# An antibody Fv against a Methanobacterium EVE domain protein

The starting design is an antibody Fv whose loops lie across several strands of an EVE domain-containing protein from Methanobacterium, with the heavy chain also reaching a helix near the target's C-terminus. All structures and outcomes here are computational predictions, and none is an experimental measurement.

Target: MVNYWLWVAKEDSMNDNDEVGSCQRWDGCDPDTEIGDYVLIYRISPHRDIKYLGEITKDCFLNTSKLPNEEYYCEFKILSNFEDELELKDMKDETELVEWYPLKNKFHKRLFSITEDYWKVLEKLIISKNQSSKDVFLN

Starting design: VH: EVKLVESGPELKKPGETVKISCKASGFASRIYFSNWVKQAPGKGLKWMGWIFSVQSITTYADDFKGRFAFSLETSASTAYLQINNLKNEDTATYFCARDAAEVPGEDYWGQGTTLTVSS VL: DIVMTQAPATLSVTPGDRVSLSCRASQSADSFVYWYQQKSHESPRLLLKYGDEQASGIPSRFSGSGSGSDFTLTINSVEPEDVGMYYCQNPGSSKHTFGGGTKLEIK

This is the structural model for those sequences.
Amino acid sequence: MVNYWLWVAKEDSMNDNDEVGSCQRWDGCDPDTEIGDYVLIYRISPHRDIKYLGEITKDCFLNTSKLPNEEYYCEFKILSNFEDELELKDMKDETELVEWYPLKNKFHKRLFSITEDYWKVLEKLIISKNQSSKDVFLN
Amino acid sequence: EVKLVESGPELKKPGETVKISCKASGFASRIYFSNWVKQAPGKGLKWMGWIFSVQSITTYADDFKGRFAFSLETSASTAYLQINNLKNEDTATYFCARDAAEVPGEDYWGQGTTLTVSS
Amino acid sequence: DIVMTQAPATLSVTPGDRVSLSCRASQSADSFVYWYQQKSHESPRLLLKYGDEQASGIPSRFSGSGSGSDFTLTINSVEPEDVGMYYCQNPGSSKHTFGGGTKLEIK
């Protein structure tokens, strides 16, 4: 029932309101997004890392001020701001991620769906670097 | 049935310490923010801060930095508010309230704990 | 920090009236405004989420509107049981600021 997403954030788009518990609006989300879905946020250059875990708090709604391919907003709450980010190099070193579509394609889209199997691999890697995040991931 | 049950009324003297408990039952989610809200007699609601059920993260409103401490005993599903060096202005009803990770605001509220601080 | 300002401070009405309560944020709150009702000697109860979405079990006479910095709670036809305090809140940042409240009373 719960979907897993990867969002690709532009440089510094999260800097102003990235504390745990903060809510933000995201533009360009998938129309199939549901409340309670989880999201990991990858930051492009210069960071090249997965920095945040969030949870969807409001389903997609129409963004009348954007181009058609970015016409939906959704809202989310930040559940974790990783102290030791999951870096691109860490993901490239993981054999279980070799065929993972976003990694293979260098995070070329703003939005990806993550299968439960790949989510579990990412979760393992994140927890190995951020032990305090363990309980956020254990369902 | 989902509910938050707070500890009973407290009568204290200035300079003492109080610890108020908030026991949760019937909640399925382990990821939540446990909030505390002060209401002085005849006054409005004043958000004090929250403690996150995971990652040992707390946030205090500016007026509540110092003498106030939040804690959780997650194995007992119980949140605590401790107030040290009590003052007369601490006389109030204290509510615990919870927001689930997928909800920004406070969905569930305790019944409130009345604290009276007088000499 | 966002300051939430509510008006009026007190609203005296007759049962059946349509009434509106104002909540103004000092900065844009997007849609992150929640409304609570507190009856005398009771805990607050969530009425509206996101400015306009009724919480579970809330009567349809309670509706909301607004976005950005100006929000309104409307009670379509006031009933005697609606007497109490009404608070708006911005939970969109890590700090969950409440407004000062509006007291609703019957003439």
């Amino acid at each position: 029932m719960v979907n897993y997403w990867l969002w690709v954030a532009k440089e510094d788009s999260m800097n102003d309101n990235d504390e745990v518990g903060s809510c933000q609006r995201w533009d360009g989300c998938d129309p199939d997004t549901e409340i309670g879905d989880y999201v990991l946020i990858y930051r492009i250059s210069p960071h090249r890392d997965i920095k945040y875990l969030g949870e969807i708090t409001k389903d997609c709604f129409l963004n009348t001020s954007k181009l058609p391919n970015e016409e939906y907003y959704c809202e989310f709450k930040i559940l974790s701001n990783f102290e030791d980010e999951l870096e691109l190099k860490d993901m490239k070193d993981e054999t279980e991620l070799v065929e993972w579509y976003p990694l293979k394609n260098k995070f070329h889209k703003r939005l990806f769906s993550i299968t439960e199997d790949y989510w579990k691999v990412l979760e393992k890697l994140i927890i190995s670097k951020n032990q305090s995040s363990k309980d956020v991931f254990l369902n | 049935e989902v509910k938050l049950v707070e500890s009973g009324p407290e009568l204290k003297k200035p300079g003492e310490t109080v610890k108020i408990s908030c026991k949760a039952s019937g909640f399925a989610s382990r990821i939540y923010f446990s909030n505390w809200v002060k209401q002085a007699p005849g006054k409005g609601l004043k958000w004090m801060g929250w403690i996150f059920s995971v990652q040992s993260i707390t946030t205090y409103a500016d007026d509540f930095k110092g003498r106030f401490a939040f804690s959780l005993e997650t194995s007992a599903s119980t949140a605590y508010l401790q107030i040290n060096n009590l003052k007369n202005e601490d006389t109030a009803t204290y509510f615990c309230a919870r927001d689930a990770a997928e909800v920004p605001g406070e969905d569930y509220w305790g019944q409130g704990t009345t604290l009276t601080v007088s000499s | 920090d966002i300051v939430m300002t509510q008006a009026p401070a007190t609203l005296s009405v007759t049962p059946g009236d349509r009434v509106s309560l104002s909540c103004r944020a000092s900065q844009s709150a997007d849609s992150f405004v929640y409304w609570y009702q507190q009856k005398s000697h009771e805990s607050p109860r969530l009425l509206l989420k996101y400015g306009d979405e009724q919480a579970s079990g809330i009567p349809s006479r309670f509706s909301g509107s607004g976005s950005g910095s100006d929000f309104t709670l409307t009670i379509n036809s006031v009933e005697p049981e609606d007497v109490g305090m009404y608070y708006c809140q911005n939970p969109g940042s890590s700090k969950h600021t409440f407004g000062g409240g509006t007291k609703l009373e019957i003439k």

The prefixes H: and L: mark the binder's heavy and light chains, numbered sequentially along each, and unprefixed residues belong to the target. CDR-H1 and CDR-H2 cover Val20, Leu79 and the helix bearing Val136. CDR-H3 lies beside Glu55 and Lys77, while the light chain meets Cys23, Thr57 and Glu75. Each round edits the parent, the best design so far, and is compared with it.

## Around the rim of the site

Round 1 combines H:arginine 30 to methionine, H:alanine 101 to asparagine, L:glycine 92 to serine and L:serine 94 to leucine. In the parent, H:Arg30 hydrogen-bonds to the backbone of Asp135 and Leu138, and H:Ala101 grazes Glu55, Thr57, Lys77 and Leu79. L:Gly92 pairs backbone to backbone with Cys23, and L:Ser94 hydrogen-bonds to Glu19. The modelled interface deteriorates sharply. The variant cannot be placed reliably, and no single edit can be blamed.

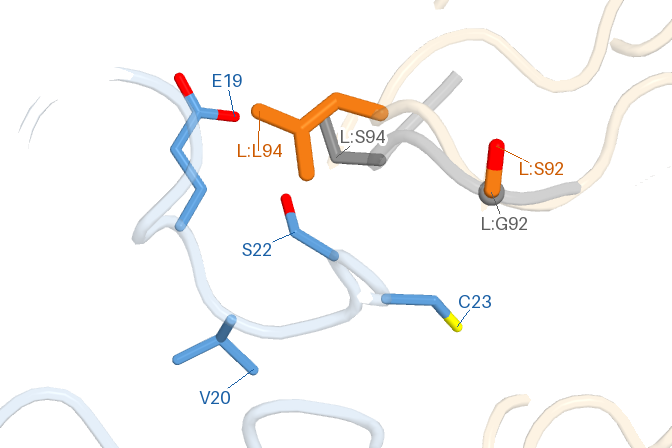
L:serine 94 to leucine and L:glycine 92 to serine, laid onto the parent's pose near Glu19 and Cys23, with old side chains gray, new ones orange and target residues blue. Throughout, dashed lines are the polar contacts of just the one model drawn; the description keeps to bonds found in a majority of the models.

Round 2 makes only H:arginine 30 to threonine, at the CDR-H1 position that reaches Asp135 and Leu138. Again the modelled interface deteriorates severely, leaving no dependable pose. Threonine is probably too short to replace arginine's hydrogen bonds to the target backbone.

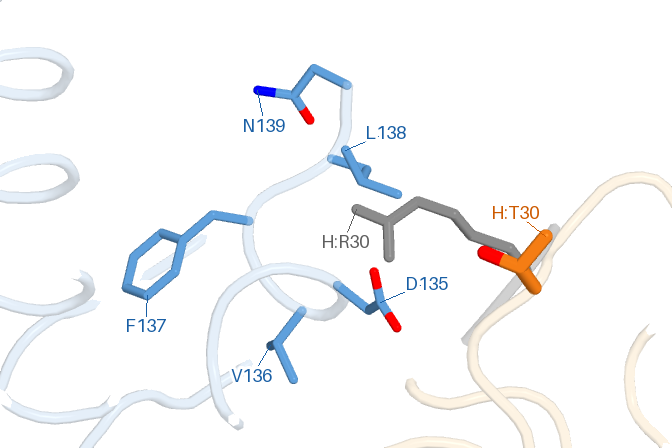
H:arginine 30 to threonine beside Asp135 and Leu138.

Round 3 changes H:tryptophan 50 to tyrosine in CDR-H2, where the indole rests on Val20. A large deterioration of the modelled interface follows, and the binder's placement becomes uncertain. The smaller ring may cover Val20 less well or give neighbouring loops less support.

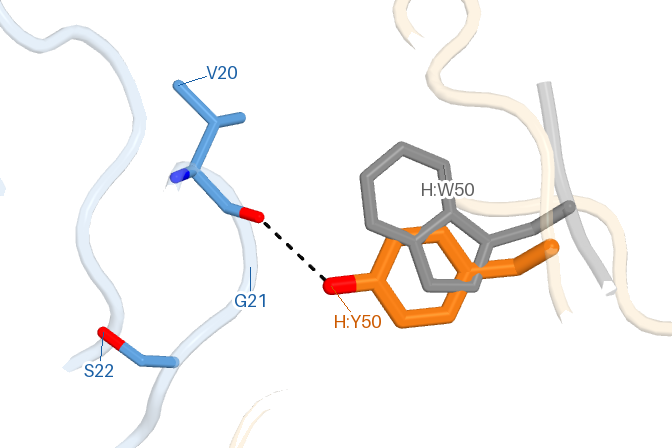
H:tryptophan 50 to tyrosine near Val20 and Gly21.

Round 4 takes L:serine 31 to tyrosine, replacing a CDR-L1 hydroxyl that hydrogen-bonds to Glu75. The modelled interface deteriorates greatly, with no trustworthy pose to inspect. Tyrosine carries its hydroxyl much farther out, on a ring that may not fit here.

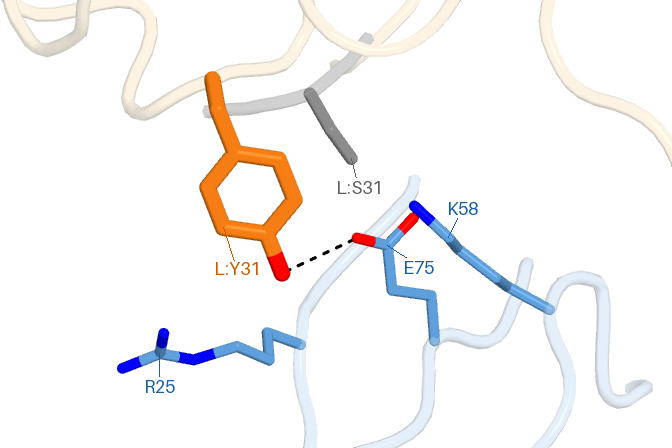
L:serine 31 to tyrosine near Arg25, Lys58 and Glu75.

## The faces around Leu79 and Cys23

Round 5 brings together H:phenylalanine 52 to tyrosine, L:aspartate 30 to tyrosine, L:glycine 92 to tyrosine and L:serine 94 to alanine. H:Phe52 lies against Val20 and Leu79, L:Asp30 brushes Arg25, L:Gly92 bonds to the Cys23 backbone, and L:Ser94 bonds to Glu19. The modelled interface improves, and this variant becomes the parent.

H:Tyr52 keeps the hydrophobic contacts and adds a hydrogen bond to the Leu79 backbone. L:Tyr92 retains the Cys23 pairing, rests against Asn17 and Cys23, and bonds to Asn17 through its own backbone. L:Ala94 touches Glu19 without a hydrogen bond, L:Tyr30 only skims Arg25, and H:Glu102 loses contact with Glu55. The added bonds and aromatic surface plausibly help, but the credit belongs to the edits as a set.

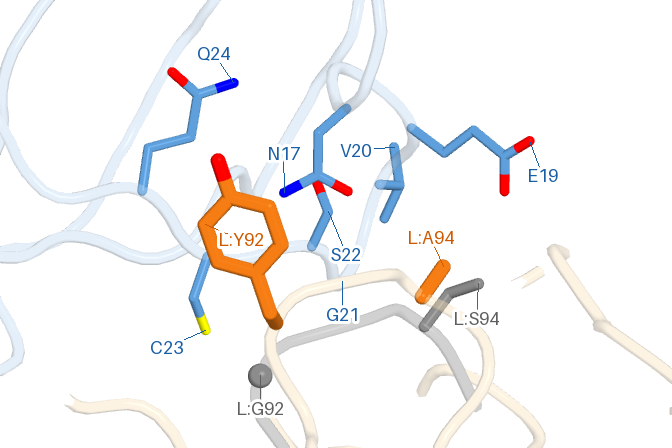
L:glycine 92 to tyrosine and L:serine 94 to alanine beside Asn17, Glu19 and Cys23.

Round 6 changes H:alanine 101 to valine in CDR-H3, where alanine just reaches Glu55. The modelled interface holds about steady, so the parent stays. Valine nestles against Glu55, Lys77 and Leu79, but H:Trp50 loses Val20. The gain and loss may cancel.

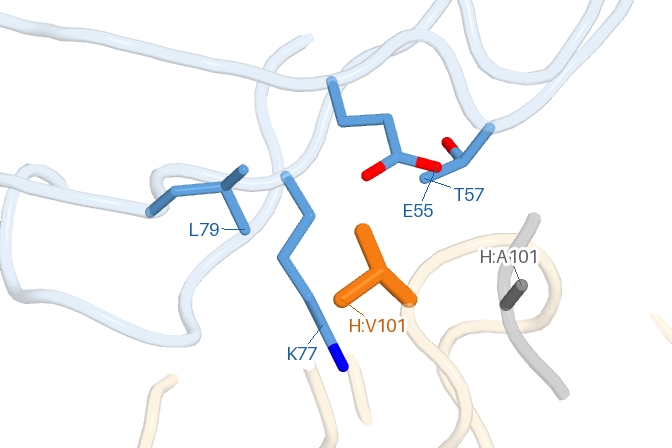
H:alanine 101 to valine among Glu55, Lys77 and Leu79, with the old binder laid onto the new pose.

## From the target's tail to its strands

Round 7 applies H:arginine 30 to threonine to the present parent, whose arginine bonds to the Asp135 and Leu138 backbone and leans on Asn139. The modelled interface deteriorates. This time there is a pose to read, and threonine merely brushes Asn139, supporting the idea that it lacks the necessary reach.

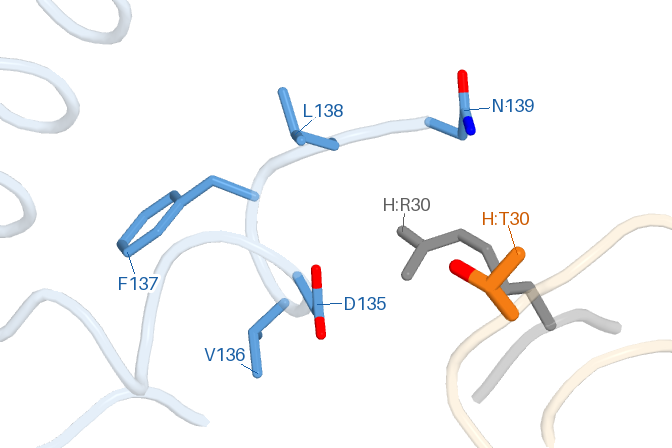
H:arginine 30 to threonine near Asp135, Leu138 and Asn139.

Round 8 changes L:serine 93 to glutamine in CDR-L3, where serine lightly touches Asn17, Gly21 and Ser22. The result is a steep deterioration of the modelled interface. Glutamine makes the same faint contacts, while H:Gln55 loses a hydrogen bond to Ser80. The local contacts do not explain so large an effect.

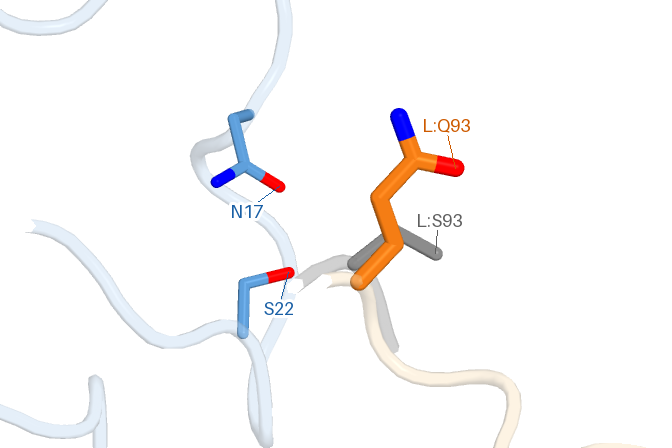
L:serine 93 to glutamine beside Asn17 and Ser22.

Round 9 takes H:tyrosine 52 to arginine, replacing the ring that covers Val20 and Leu79 and bonds to the Leu79 backbone. The modelled interface deteriorates drastically, and no reliable pose emerges. A flexible, charged side chain probably suits this hydrophobic patch less well than phenylalanine or tyrosine.

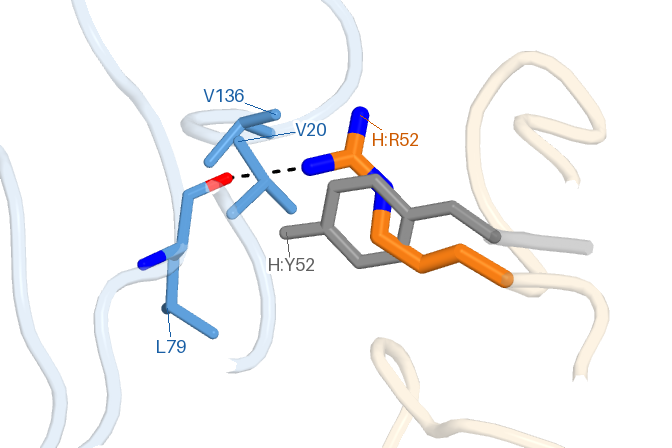
H:tyrosine 52 to arginine near Val20, Leu79 and Val136.

Round 10 changes H:glutamate 102 to histidine in CDR-H3. The glutamate grazes Ile35 and Thr57, and in the starting design it lay close to the like-charged Glu55. Here the modelled interface improves, and the edit is carried forward. Histidine settles against Ile35 and Glu55 and hydrogen-bonds to the latter. The likely benefit is that a hydrogen-bond donor now faces the target's carboxylate, where another acid would be repelled.

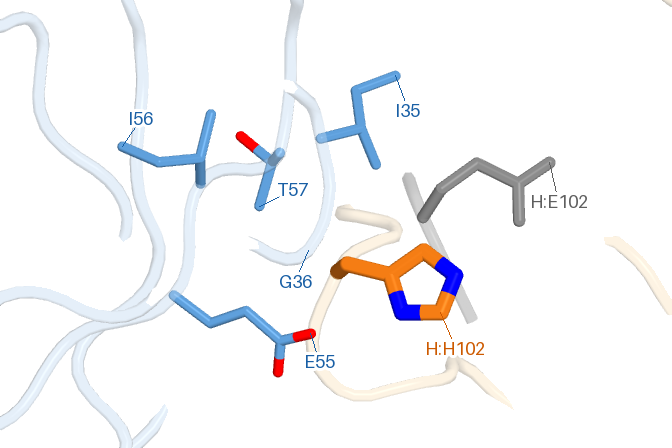
H:glutamate 102 to histidine beside Ile35, Glu55 and Thr57.

## The C-terminal helix and other contacts

Round 11 combines H:arginine 30 to phenylalanine, H:isoleucine 31 to histidine, H:aspartate 99 to asparagine and L:tyrosine 92 to leucine. H:Arg30 holds the Asp135 and Leu138 backbone, H:Ile31 touches Val136, and H:Asp99 forms a salt bridge with Lys77. L:Tyr92 lies along Asn17, Cys23 and Gln24. The modelled interface deteriorates markedly.

H:Phe30 only rests on Asn139, H:Asn99 scarcely reaches Lys77, and L:Leu92 keeps the backbone bonds but loses the ring's packing. H:His31 gains hydrogen bonds to Tyr38 and the Val136 backbone, and the H:Ala101 backbone bonds to Lys77. These gains apparently fail to offset the losses, though individual effects cannot be separated.

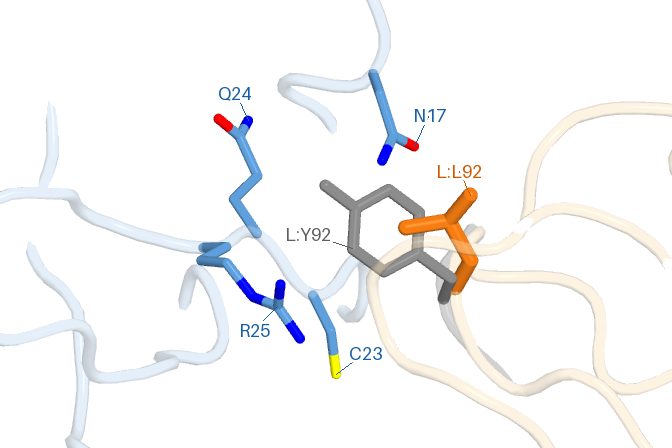
L:tyrosine 92 to leucine near Asn17, Cys23 and Gln24.

Round 12 trims H:isoleucine 31 to valine, shortening the side chain that meets Val136. The modelled interface deteriorates. Valine touches Leu79 instead, H:Gln55 also leaves Val136, and H:Arg30 trades its backbone bonds for a salt bridge with Asp135. New contacts between H:Gln55 and Ser132 and between L:Tyr30 and Arg25 do not compensate. Isoleucine's extra carbon may help seat CDR-H1 against the helix.

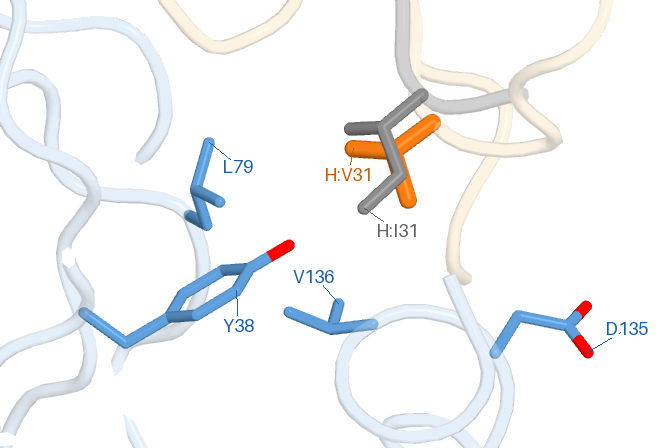
H:isoleucine 31 to valine near Leu79, Asp135 and Val136.

Round 13 changes H:glutamine 55 to phenylalanine in CDR-H2. The glutamine bonds to the Ser132 backbone and lies against Ser132 and Val136. With this edit the modelled interface deteriorates heavily. The ring contacts Ser132 and Ser133 but cannot replace the hydrogen bond, and H:Arg30 loses its bond to Asp135. This serine-rich spot seems to prefer a polar partner.

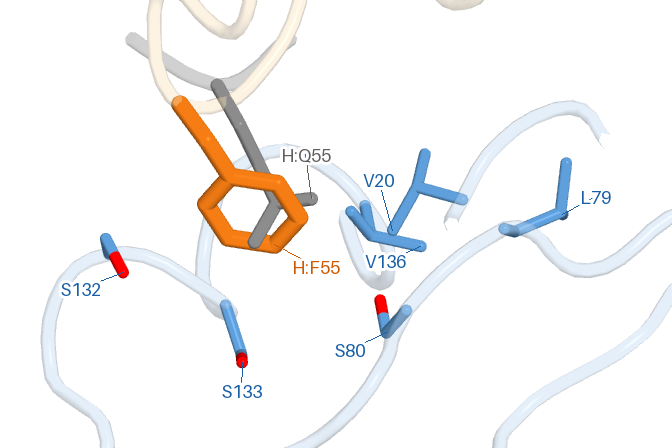
H:glutamine 55 to phenylalanine beside Ser132, Ser133 and Val136.

Round 14 repeats H:arginine 30 to threonine, now alongside H:His102, with the parent's arginine still bonded to the Asp135 and Leu138 backbone. The deterioration of the modelled interface is large. Threonine only skims Asp135 and Asn139, while H:Gln55 gains a bond to Ser132 and leaves Val136. Gains elsewhere apparently have not made the arginine dispensable.

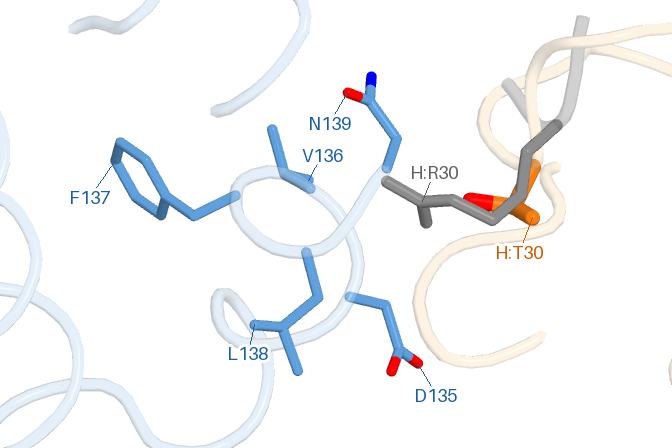
H:arginine 30 to threonine alongside Asp135, Leu138 and Asn139.

## Loops along the central strands

Round 15 makes H:arginine 30 to lysine, H:alanine 101 to threonine, L:serine 31 to glutamine and L:tyrosine 92 to tryptophan. H:Arg30 grips the target's tail, H:Ala101 grazes Glu55 and Thr57, L:Ser31 here just brushes Arg25, and L:Tyr92 spans Asn17, Cys23 and Gln24. The modelled interface deteriorates substantially.

The new lysine, threonine and glutamine find no lasting partners. L:Trp92 keeps the Cys23 pairing but exchanges Asn17 for Arg25, and H:Trp50 and H:Ile57 both lose Val20. Positive charge alone may not replace arginine, although this combination cannot establish that.

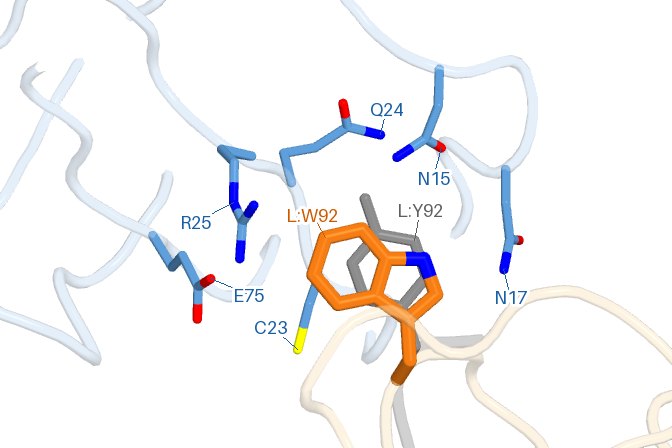
L:tyrosine 92 to tryptophan among Asn17, Cys23, Gln24 and Arg25.

Round 16 combines H:phenylalanine 33 to tyrosine, H:valine 54 to proline, H:alanine 101 to asparagine and L:tyrosine 30 to lysine. H:Phe33 covers Val20, Gly21 and Lys77, H:Val54 meets Asp135 and Val136, H:Ala101 grazes Glu55 and Thr57, and L:Tyr30 has no persistent contact. The modelled interface deteriorates sharply, and the pose becomes unreliable. A buried hydroxyl or a proline-distorted loop could contribute, but the cause is unresolved.

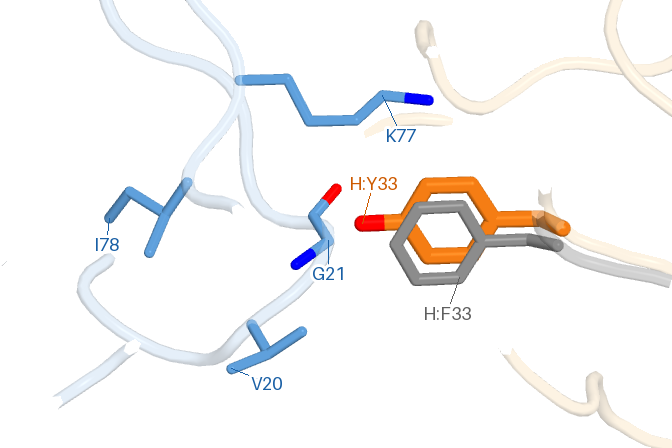
H:phenylalanine 33 to tyrosine, laid onto the parent's pose near Val20, Gly21 and Lys77.

Round 17 changes H:aspartate 99 to serine, at the CDR-H3 position that forms the salt bridge with Lys77. The modelled interface improves, and the edit is kept. Serine has no sustained target contact, but the H:Ala101 backbone now bonds to Lys77. L:Tyr30 gains Arg25 and H:Gln55 gains a bond to Ser132, while CDR-H2 gives up some packing against Val20, Asp135 and Val136.

Removing the aspartate may let the loop backbone engage Lys77 more fully. The same bond appeared with H:Asn99 in round 11, where the other edits may have masked any benefit.

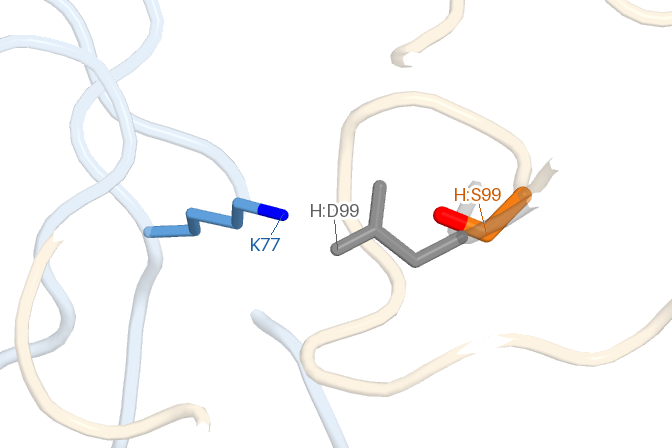
H:aspartate 99 to serine near Lys77.

## The whole interface

The round 17 design is the best overall, with a confidently modelled interface that is greatly improved over the start. It carries H:Tyr52, H:Ser99, H:His102, L:Tyr30, L:Tyr92 and L:Ala94.

Final design: VH: EVKLVESGPELKKPGETVKISCKASGFASRIYFSNWVKQAPGKGLKWMGWIYSVQSITTYADDFKGRFAFSLETSASTAYLQINNLKNEDTATYFCARSAAHVPGEDYWGQGTTLTVSS VL: DIVMTQAPATLSVTPGDRVSLSCRASQSAYSFVYWYQQKSHESPRLLLKYGDEQASGIPSRFSGSGSGSDFTLTINSVEPEDVGMYYCQNPYSAKHTFGGGTKLEIK

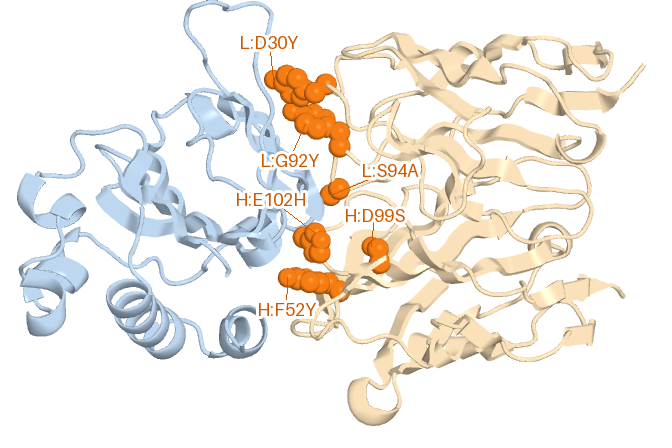
The final complex, with the target pale blue, the binder pale orange and side chains that differ from the start as orange spheres.

## What this target wants from a binder

The predictions favor aromatic cover over Val20 and Leu79, supplied by H:Phe33, H:Trp50 and H:Tyr52. At the C-terminal helix and tail, they favor the long hydrogen-bonding reach of H:Arg30, the hydrophobic bulk of H:Ile31 against Val136, and polar H:Gln55 beside Ser132.

In CDR-H3, they favor histidine at H:102 facing Glu55 and a small, neutral serine at H:99, with the loop backbone bonding to Lys77. Alanine and valine fare similarly at H:101. On the light chain, they favor small serines at L:31, beside Glu75, and at L:93. L:Tyr92 lies against Asn17 and Cys23, although its benefit, like those of H:Tyr52, L:Tyr30 and L:Ala94, appears only in combination.

The predictions argue against an acid facing Glu55, shorter side chains at H:30 or H:31, tyrosine at H:50, arginine at H:52, phenylalanine at H:55, and bulkier residues at L:31 or L:93.